# Changes to a minibinder against a VapC family toxin

The binder covered a largely helical surface of a bacterial VapC family toxin from a type II toxin-antitoxin system. Here, nonpolar side chains and exposed backbone groups lay among charged residues. Every structure described, and every gain, loss or neutral result, was a computational estimate rather than a measurement.

Target sequence: MRLLLDTHVLLWAAGEPEKLSKTARSLLVDESNVLFFSSASIWEIVIKRGLGRDDFKVDPLRLRKMLVTNGYTEISVTSDHALAVDGLPLLHKDPFDRILLAQARSEGFSLVTSDEQLMKYGEGIISASADTQSGCGT

Starting binder, 73 residues: GEEELRRIFEYLREAAKRSPDAYREALEEVLAAMESPRERRRLRRWVRYIGAGLVEPFDEELKREILREFGLQ

Here is the predicted structure of the unmutated complex.
């Protein structure tokens, strides 16, 4: 699978891996999966770190370098991604989450997110904070 | 194998504390020294999950789960 990780999932993978569900951890270690992060997430961290948010205290330059070294691929925000936001129902207000979802859908990626409200969009969204009990269903 | 992989983990974590460039060089050095393609793939999977040296110390329960998931026991 091609997986786009939202901003909090990136922060958890890089510094607080205990917050990741077992399902999310399995997705990250499965070598058949390709892991992506967006420049929009780097921008979100820059903004929210500047606002003093406790959950955004990491150095974004350090984070970006470590992600690339660890095998993640960065994607840029294009005008096509930005225009695709207009096609999203108004179920969620956060512009960073909306651009990430638009990017994932435009590129055919699954979005891995810590935000349960994004799950309302349905298609191609995987929770990073809740265990889906996928192993228990068999 | 398990003790060797734990030593590699600590080596990479110490490099990451110094800088991202030191970490990259250390990871490239470790991967180049590994004889087994299977061991190289296991290390690359492991570093995708842990973020190699941004977190210290790990929760002991989470550390045990990581070792189990990677077959390090």
């Amino acid at each position: 699978m091609r997986l786009l990780l939202d901003t909090h999932v990136l922060l958890w993978a890089a510094g607080e891996p205990e917050k990741l569900s077992k399902t999310a951890r399995s997705l990250l270690v499965d070598e058949s999966n390709v892991l992506f992060f967006s420049s929009a997430s780097i921008w979100e961290i820059v903004i929210k770190r500047g606002l003093g948010r406790d959950d955004f205290k990491v150095d974004p330059l350090r984070l970006r370098k470590m992600l690339v070294t660890n095998g993640y691929t960065e994607i840029s925000v294009t005008s096509d991604h930005a225009l695709a936001v207009d096609g999203l129902p108004l179920l969620h207000k956060d512009p960073f989450d909306r651009i990430l979802l638009a990017q994932a859908r435009s590129e055919g990626f699954s979005l891995v997110t810590s935000d349960e409200q994004l799950m309302k969009y349905g298609e191609g969204i995987i929770s990073a904070s809740a265990d889906t009990q996928s192993g228990c269903g068999t | 194998g398990e003790e060797e992989l734990r030593r590699i983990f600590e080596y990479l974590r110490e490099a990451a504390k110094r800088s991202p460039d030191a970490y990259r060089e250390a990871l490239e050095e470790v991967l180049a020294a590994m004889e087994s393609p299977r061991e190289r793939r296991r290390l690359r999977r492991w570093v995708r999950y842990i973020g190699a040296g941004l977190v210290e110390p790990f929760d002991e329960e989470l550390k045990r789960e990581i070792l189990r998931e990677f077959g390090l026991q």

At the start, the binder's first two helices met the target helix running from Arg62 to Asn70. Its third helix reached across target Val29, Leu35 and Asn70, while the following loop and fourth helix lay around target Pro17 and Arg25. Each mutant was made from the current lead, the best design up to that point, and compared with it.

## R48Q + G53E + E69Y

Binder Arg48 hydrogen-bonded to the backbone of target Leu28 and Asn33, Gly53 had no steady partner, and Glu69 grazed target Arg25. Our model suggested that R48Q + G53E + E69Y hindered recognition of the target. No reliable binding arrangement emerged. Glutamine may have been too short to replace arginine's bonds, although that change was not isolated.

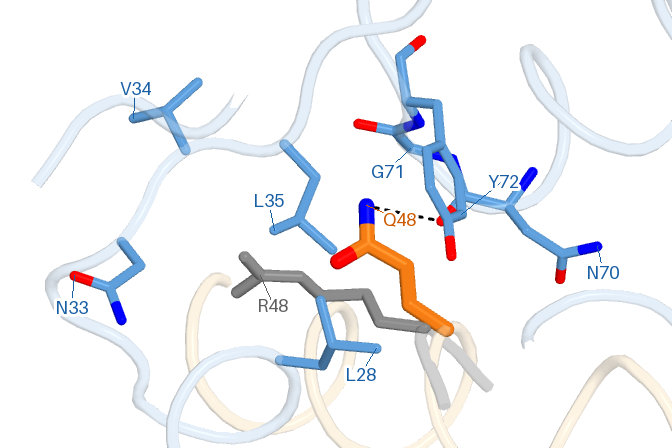
R48Q near target Leu28, Asn33, Leu35 and Tyr72, with the old side chain gray, the new one orange and target residues blue. Throughout, dashed lines are the polar contacts of just the one model drawn; the discussion ignores those that don't recur across predictions.

## E65Q

Glu65, in the binder's fourth helix, formed a salt bridge with target Arg25. When assessed, E65Q was predicted to perform like the current lead, and it was not kept. Glutamine only brushed Arg25, and binder Leu62 and Phe70 lost their packing on target Glu18 and Val29, respectively. The bridge appeared dispensable.

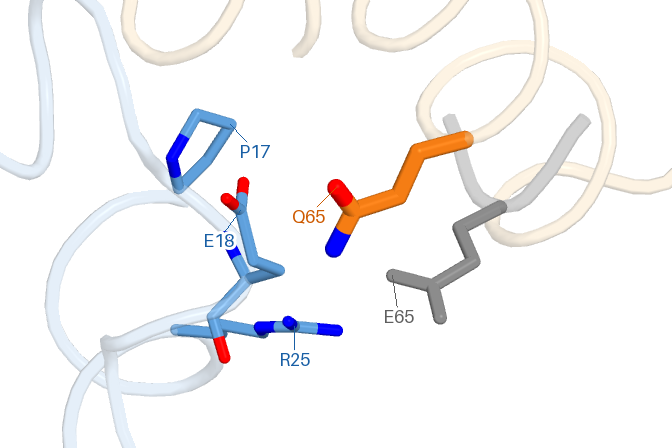
E65Q beside target Pro17, Glu18 and Arg25.

## R45M + V47K + A52G

Binder Arg45 hydrogen-bonded to the backbone of target Val29, Val47 rested on target Asn70, and Ala52 skimmed target Met66 and Asn70. Had the binder taken on R45M + V47K + A52G, the expected result would have been weaker binding. The mutant could not be placed with confidence. A lost hydrogen bond, an awkward charge or a looser loop could each have contributed.

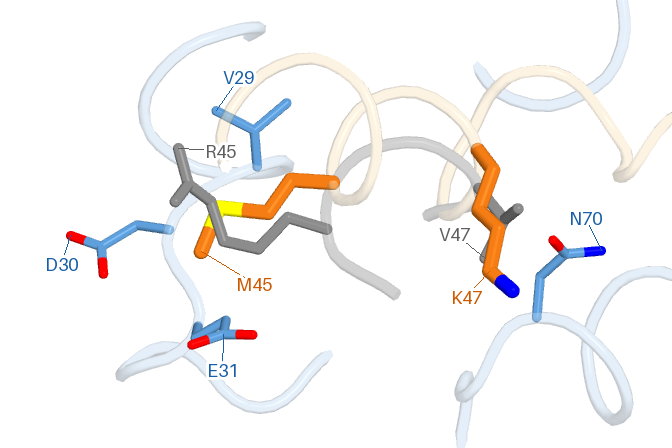
R45M + V47K with target Val29, Glu31 and Asn70.

## Y49L

Tyr49, in the binder's third helix, lay against target Pro17, Leu20, Arg25 and Val29 and hydrogen-bonded to Arg25. Predicted affinity was flagged as up for Y49L, which became the current lead.

Leucine kept the packing on target Pro17, Arg25 and Val29. The hydrogen bond disappeared, as did the salt bridge from binder Arg41 to target Glu31. A gain despite those losses suggested that this mostly nonpolar patch suited a compact aliphatic side chain better than a long phenolic one.

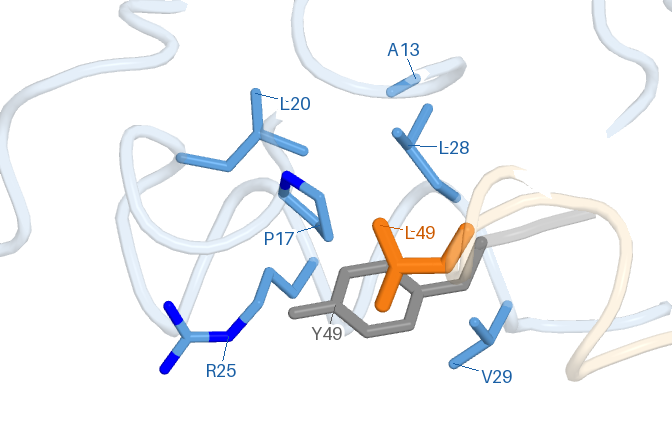
Y49L among target Pro17, Leu20, Arg25 and Val29.

## V47S + L49A + L54F + I66L

Binder Val47 touched target Asn70, Leu49 covered the target's Pro17 patch, and Leu54 met target Met66, while binder Ile66 had no steady partner. Our model suggested that V47S + L49A + L54F + I66L severely hindered recognition. It found no dependable pose. Shrinking positions 47 and 49 plausibly removed useful nonpolar surface, though the other changes may have mattered too.

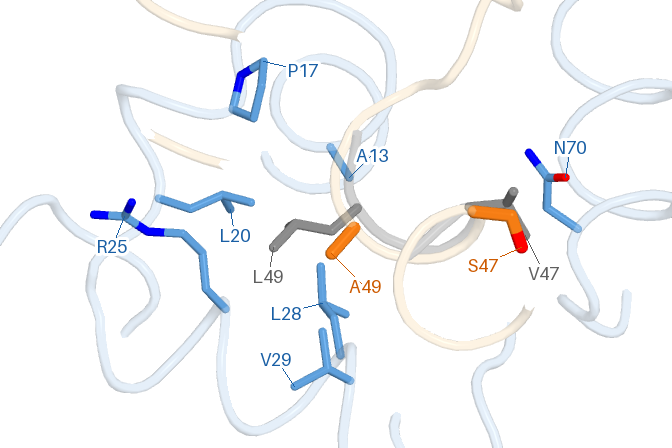
V47S + L49A near target Pro17, Arg25, Val29 and Asn70.

## R41N + L49S + A52I

Binder Leu49 sat on target Pro17, Arg25 and Val29, whereas binder Arg41 only grazed target Glu31, and Ala52 skimmed target Met66 and Asn70. On assessment, R41N + L49S + A52I was predicted to underperform the current lead. Asn41 settled against target Glu31, but Ser49 made only glancing contacts and Ile52 scarcely reached target Met66. A small polar serine probably left the nonpolar patch poorly covered.

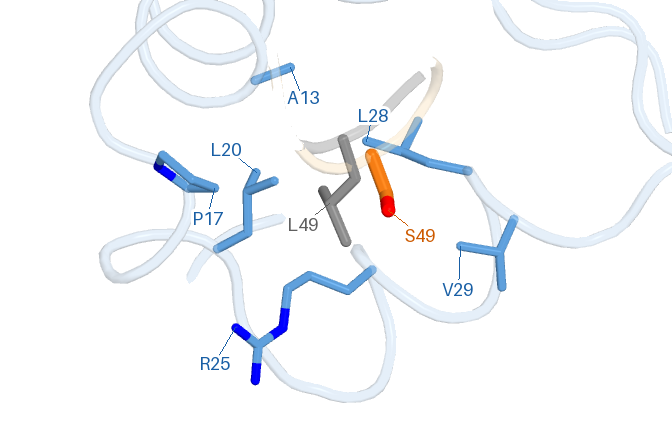
L49S facing target Pro17, Arg25, Leu28 and Val29.

## P20N + R41G + R48K + A52K

Binder Pro20 leaned on target Arg62 and Lys65, and Arg48 bonded to the backbone of target Leu28, Asp30 and Asn33. Binder Arg41 and Ala52 made light contact. Had the binder adopted P20N + R41G + R48K + A52K, a large loss of binding would have been expected. No trustworthy complex resulted. Among several possible causes, lysine retained arginine's charge but lacked its broad array of hydrogen-bond donors.

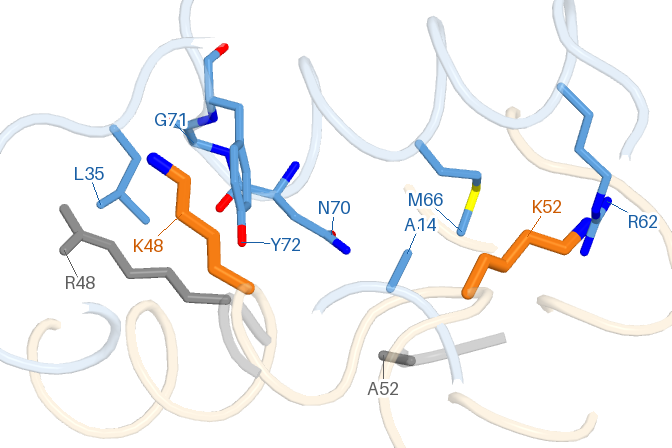
R48K + A52K with target Ala14, Leu35, Met66, Asn70 and Tyr72.

## A52P

Ala52, in the loop after the binder's third helix, lightly touched target Met66 and Asn70. Computed affinity read flat for A52P, so the current lead stood. Proline nestled against target Ala14, Leu67 and Asn70, and binder Arg41 regained its bridge to target Glu31. These added contacts did not explain the neutral result.

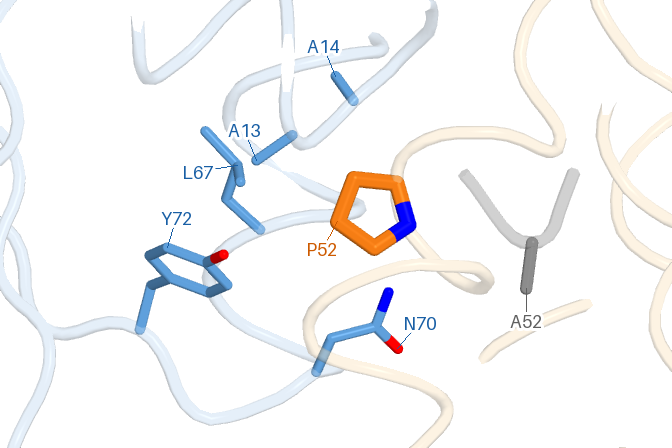
A52P beside target Ala14, Leu67, Asn70 and Tyr72.

## Y23F + L27T + L49Y + G51L

Binder Tyr23 hydrogen-bonded to target Asn70, Leu27 brushed target Thr69 and Asn70, Leu49 covered the target's Pro17 patch, and Gly51 skirted target Ala13 to Gly15. Our model suggested that Y23F + L27T + L49Y + G51L greatly hindered recognition. The pose was unresolved. Besides reversing Y49L, the mutant removed a bonding hydroxyl and added bulk where glycine may have allowed a close approach.

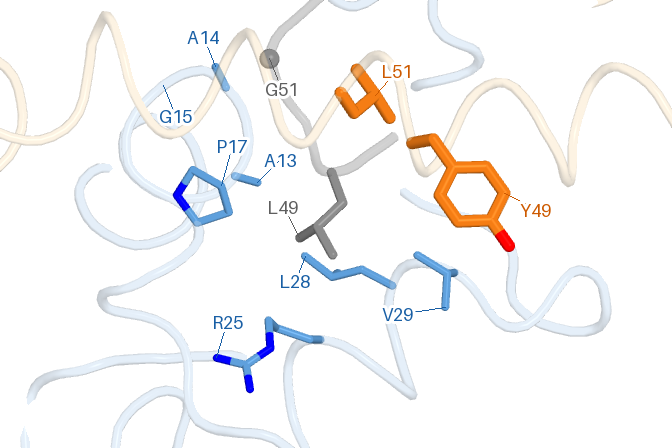
L49Y + G51L near target Ala13, Ala14, Gly15, Pro17 and Val29.

## Y23F + L49V + L54Y + L62D

Binder Tyr23 lay across target Met66, Thr69 and Asn70. Binder Leu49, Leu54 and Leu62 met the target's Pro17 patch, Met66 and Glu18, respectively. Once assessed, Y23F + L49V + L54Y + L62D fell far below the current lead in the prediction. New contacts could not be assigned reliably. Aspartate may have repelled target Glu18, while valine offered less reach and phenylalanine lacked the hydroxyl.

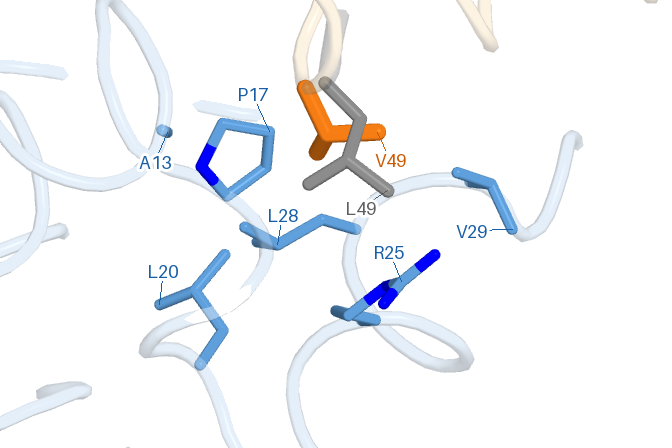
L49V with target Pro17, Leu20, Arg25 and Val29.

## A16E + P20Y + E69W

The backbone of binder Ala16 bonded to target Arg62, Pro20 rested on target Arg62 and Lys65, and Glu69 grazed target Lys22. Had the binder carried A16E + P20Y + E69W, its modelled binding would have weakened. Its placement was uncertain. Larger side chains at positions 16 and 20 may have crowded the target helix.

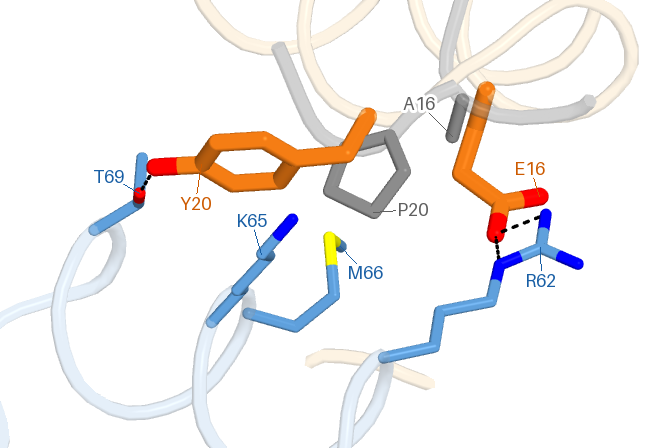
A16E + P20Y along target Arg62, Lys65, Met66 and Thr69.

## D21R + R41Y + L54Q

Binder Asp21 just reached target Lys65, Arg41 brushed target Glu31, and Leu54 pressed on target Met66. Predicted affinity was flagged as sharply down for D21R + R41Y + L54Q. No convincing pose was found. Positive charge near target Lys65 and a polar replacement for the loop leucine were both plausible liabilities.

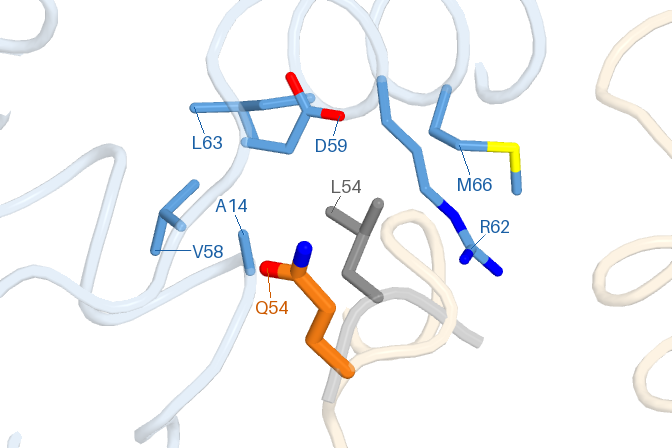
L54Q near target Ala14, Arg62, Leu63 and Met66.

## P20Y + I66Y + E69Y + F70M

Binder Pro20 contacted target Arg62 and Lys65. In the binder's fourth helix, Ile66 had no steady partner, Glu69 skimmed target Lys22, and Phe70 lay on target Val29. Our model suggested that P20Y + I66Y + E69Y + F70M strongly hindered recognition. Without a reliable complex, crowding at position 20 could not be distinguished from disruption of the fourth helix.

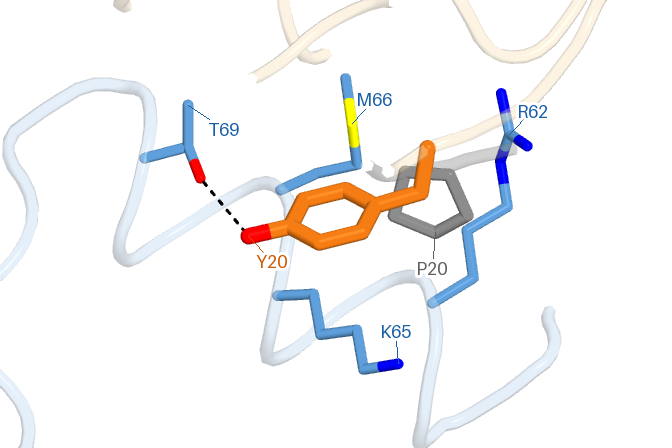
P20Y facing target Arg62, Lys65, Met66 and Thr69.

## V55E

Val55, in the binder's loop, rested against target Gly15. When assessed, V55E was predicted to match the current lead, and it was set aside. Glutamate found no lasting partner, which suggested that the valine contact had contributed little.

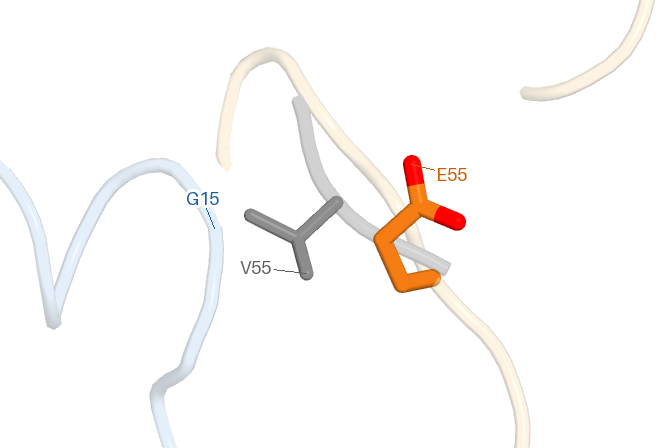
V55E beside target Gly15.

## A16K

Ala16, in the binder's first helix, hydrogen-bonded through its backbone to target Arg62. Had the binder taken on A16K, reduced binding would have been expected. Lysine preserved that bond and added packing on target Met66, so the contacts did not account for the decline. Its positive charge may have been unwelcome near target Arg62.

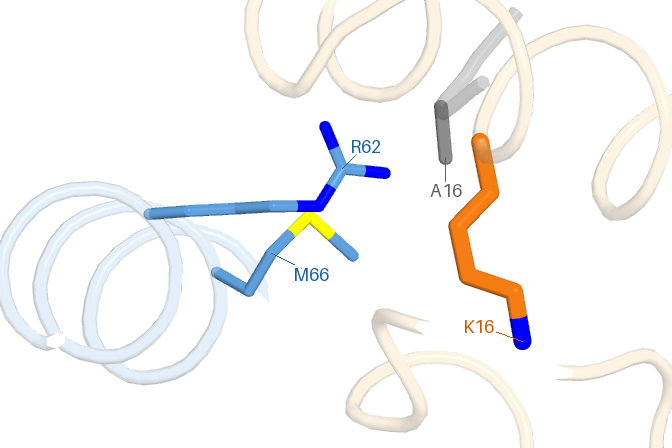
A16K with target Arg62 and Met66.

## D21E + V47L + A52P

Binder Asp21 grazed target Lys65, Val47 had packing and a backbone hydrogen bond with target Asn70, and Ala52 brushed target Met66 and Asn70. Computed affinity registered as up for D21E + V47L + A52P, making it the current lead.

Glu21 formed a salt bridge with target Lys65, probably helped by its extra methylene. Pro52 fitted against target Ala14, Leu67 and Tyr72, and binder Trp46 gained packing on target Val29, while Leu47 only skimmed target Asn70. Since A52P alone had been neutral, the gain apparently required at least one of its companions.

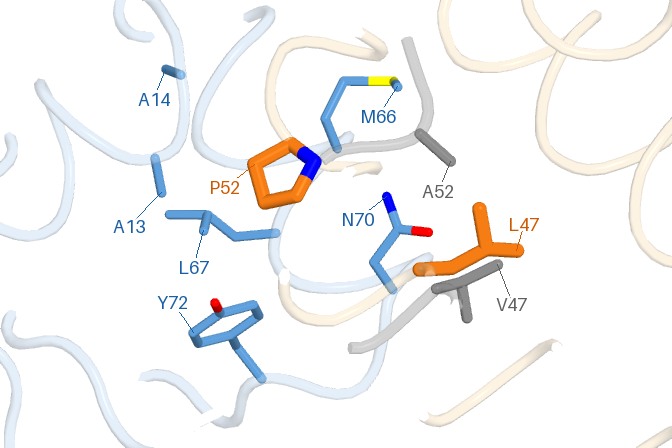
V47L + A52P among target Ala14, Leu67, Asn70 and Tyr72.

## V55E + E56M + P57G

In the binder's loop, Val55 now lay on target Pro17, while its neighbours Glu56 and Pro57 had no steady target contact. Our model suggested that V55E + E56M + P57G enhanced recognition, and all three changes were carried forward.

Glu55 made a salt bridge with target Arg62, Met56 grazed target Ala14, and Gly57 remained unengaged. Binder Pro20 also gained packing on target Met66, as did binder Leu62 on target Pro17. V55E had been neutral in the earlier background, so a reshaped loop may have been needed to bring the charges together.

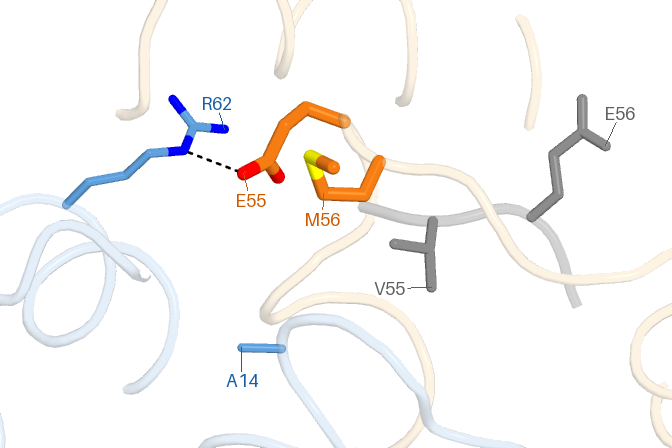
V55E + E56M near target Ala14 and Arg62.

## I50V + D59N + E65A + E69N

Binder Asp59 sat close to the like-charged target Glu18, and Glu65 bridged to target Lys22 and Arg25. Binder Ile50 and Glu69 had no steady partners. On assessment, I50V + D59N + E65A + E69N was predicted to outperform the current lead, and it took over.

Asn59 lay against target Glu18, plausibly relieving repulsion. Binder Val50, Ala65 and Asn69 made no lasting contact, but Glu61 picked up a salt bridge with target Arg25, perhaps offsetting the loss of Glu65. No single change could be credited.

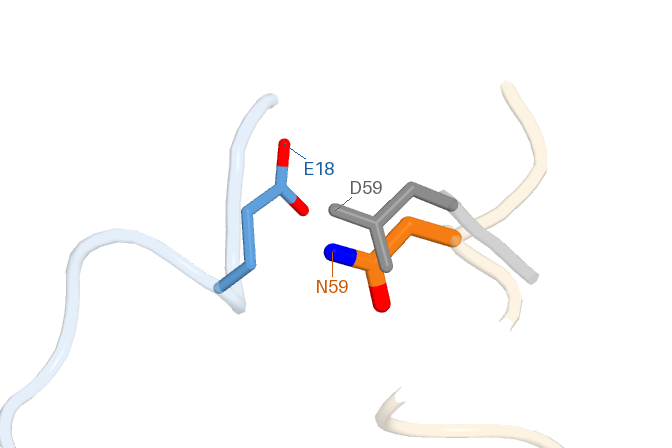
D59N beside target Glu18.

## The final design

The last mutant was the best overall, with a confidently modelled interface and far better predicted binding than the start. It carried D21E + V47L + Y49L + I50V + A52P + V55E + E56M + P57G + D59N + E65A + E69N.

Final binder: GEEELRRIFEYLREAAKRSPEAYREALEEVLAAMESPRERRRLRRWLRLVGPGLEMGFNEELKRAILRNFGLQ

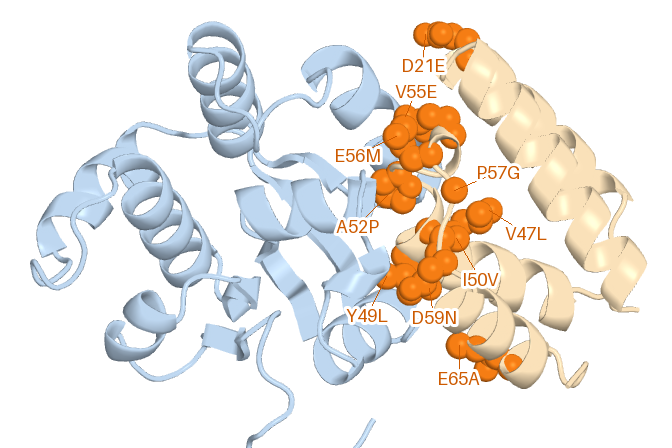
The final complex, with the target pale blue, the binder pale orange and side chains that differ from the start as orange spheres.

## What this target wanted from a binder

The predictions favored a snug nonpolar centre. Leucine at binder position 49, over target Pro17, Arg25 and Val29, was the only gain isolated by a single change. Around it, binder Trp46 covered target Val29, and Pro52 met target Leu67, Asn70 and Tyr72. Every lead retained binder Arg48 for bonding to the target backbone, Tyr23 for packing and bonding at target Asn70, and compact Pro20 and Gly51. These four were changed only in combinations, so their individual importance remained an inference.

At the rim, the predictions favored complementary charge: binder Glu21, Glu55 and Glu61 opposite target Lys65, Arg62 and Arg25, respectively, with neutral binder Asn59 beside target Glu18. Placement seemed to matter, since Glu55 found its partner only after its surroundings changed and binder Glu65 could be spared.

The predictions disfavored lysine at binder position 16. With less certainty about the cause, they also disfavored mutants that shrank Leu49, replaced Arg48 or Leu54, removed the Tyr23 hydroxyl, added bulk at positions 20 or 51, or set like charges across the interface.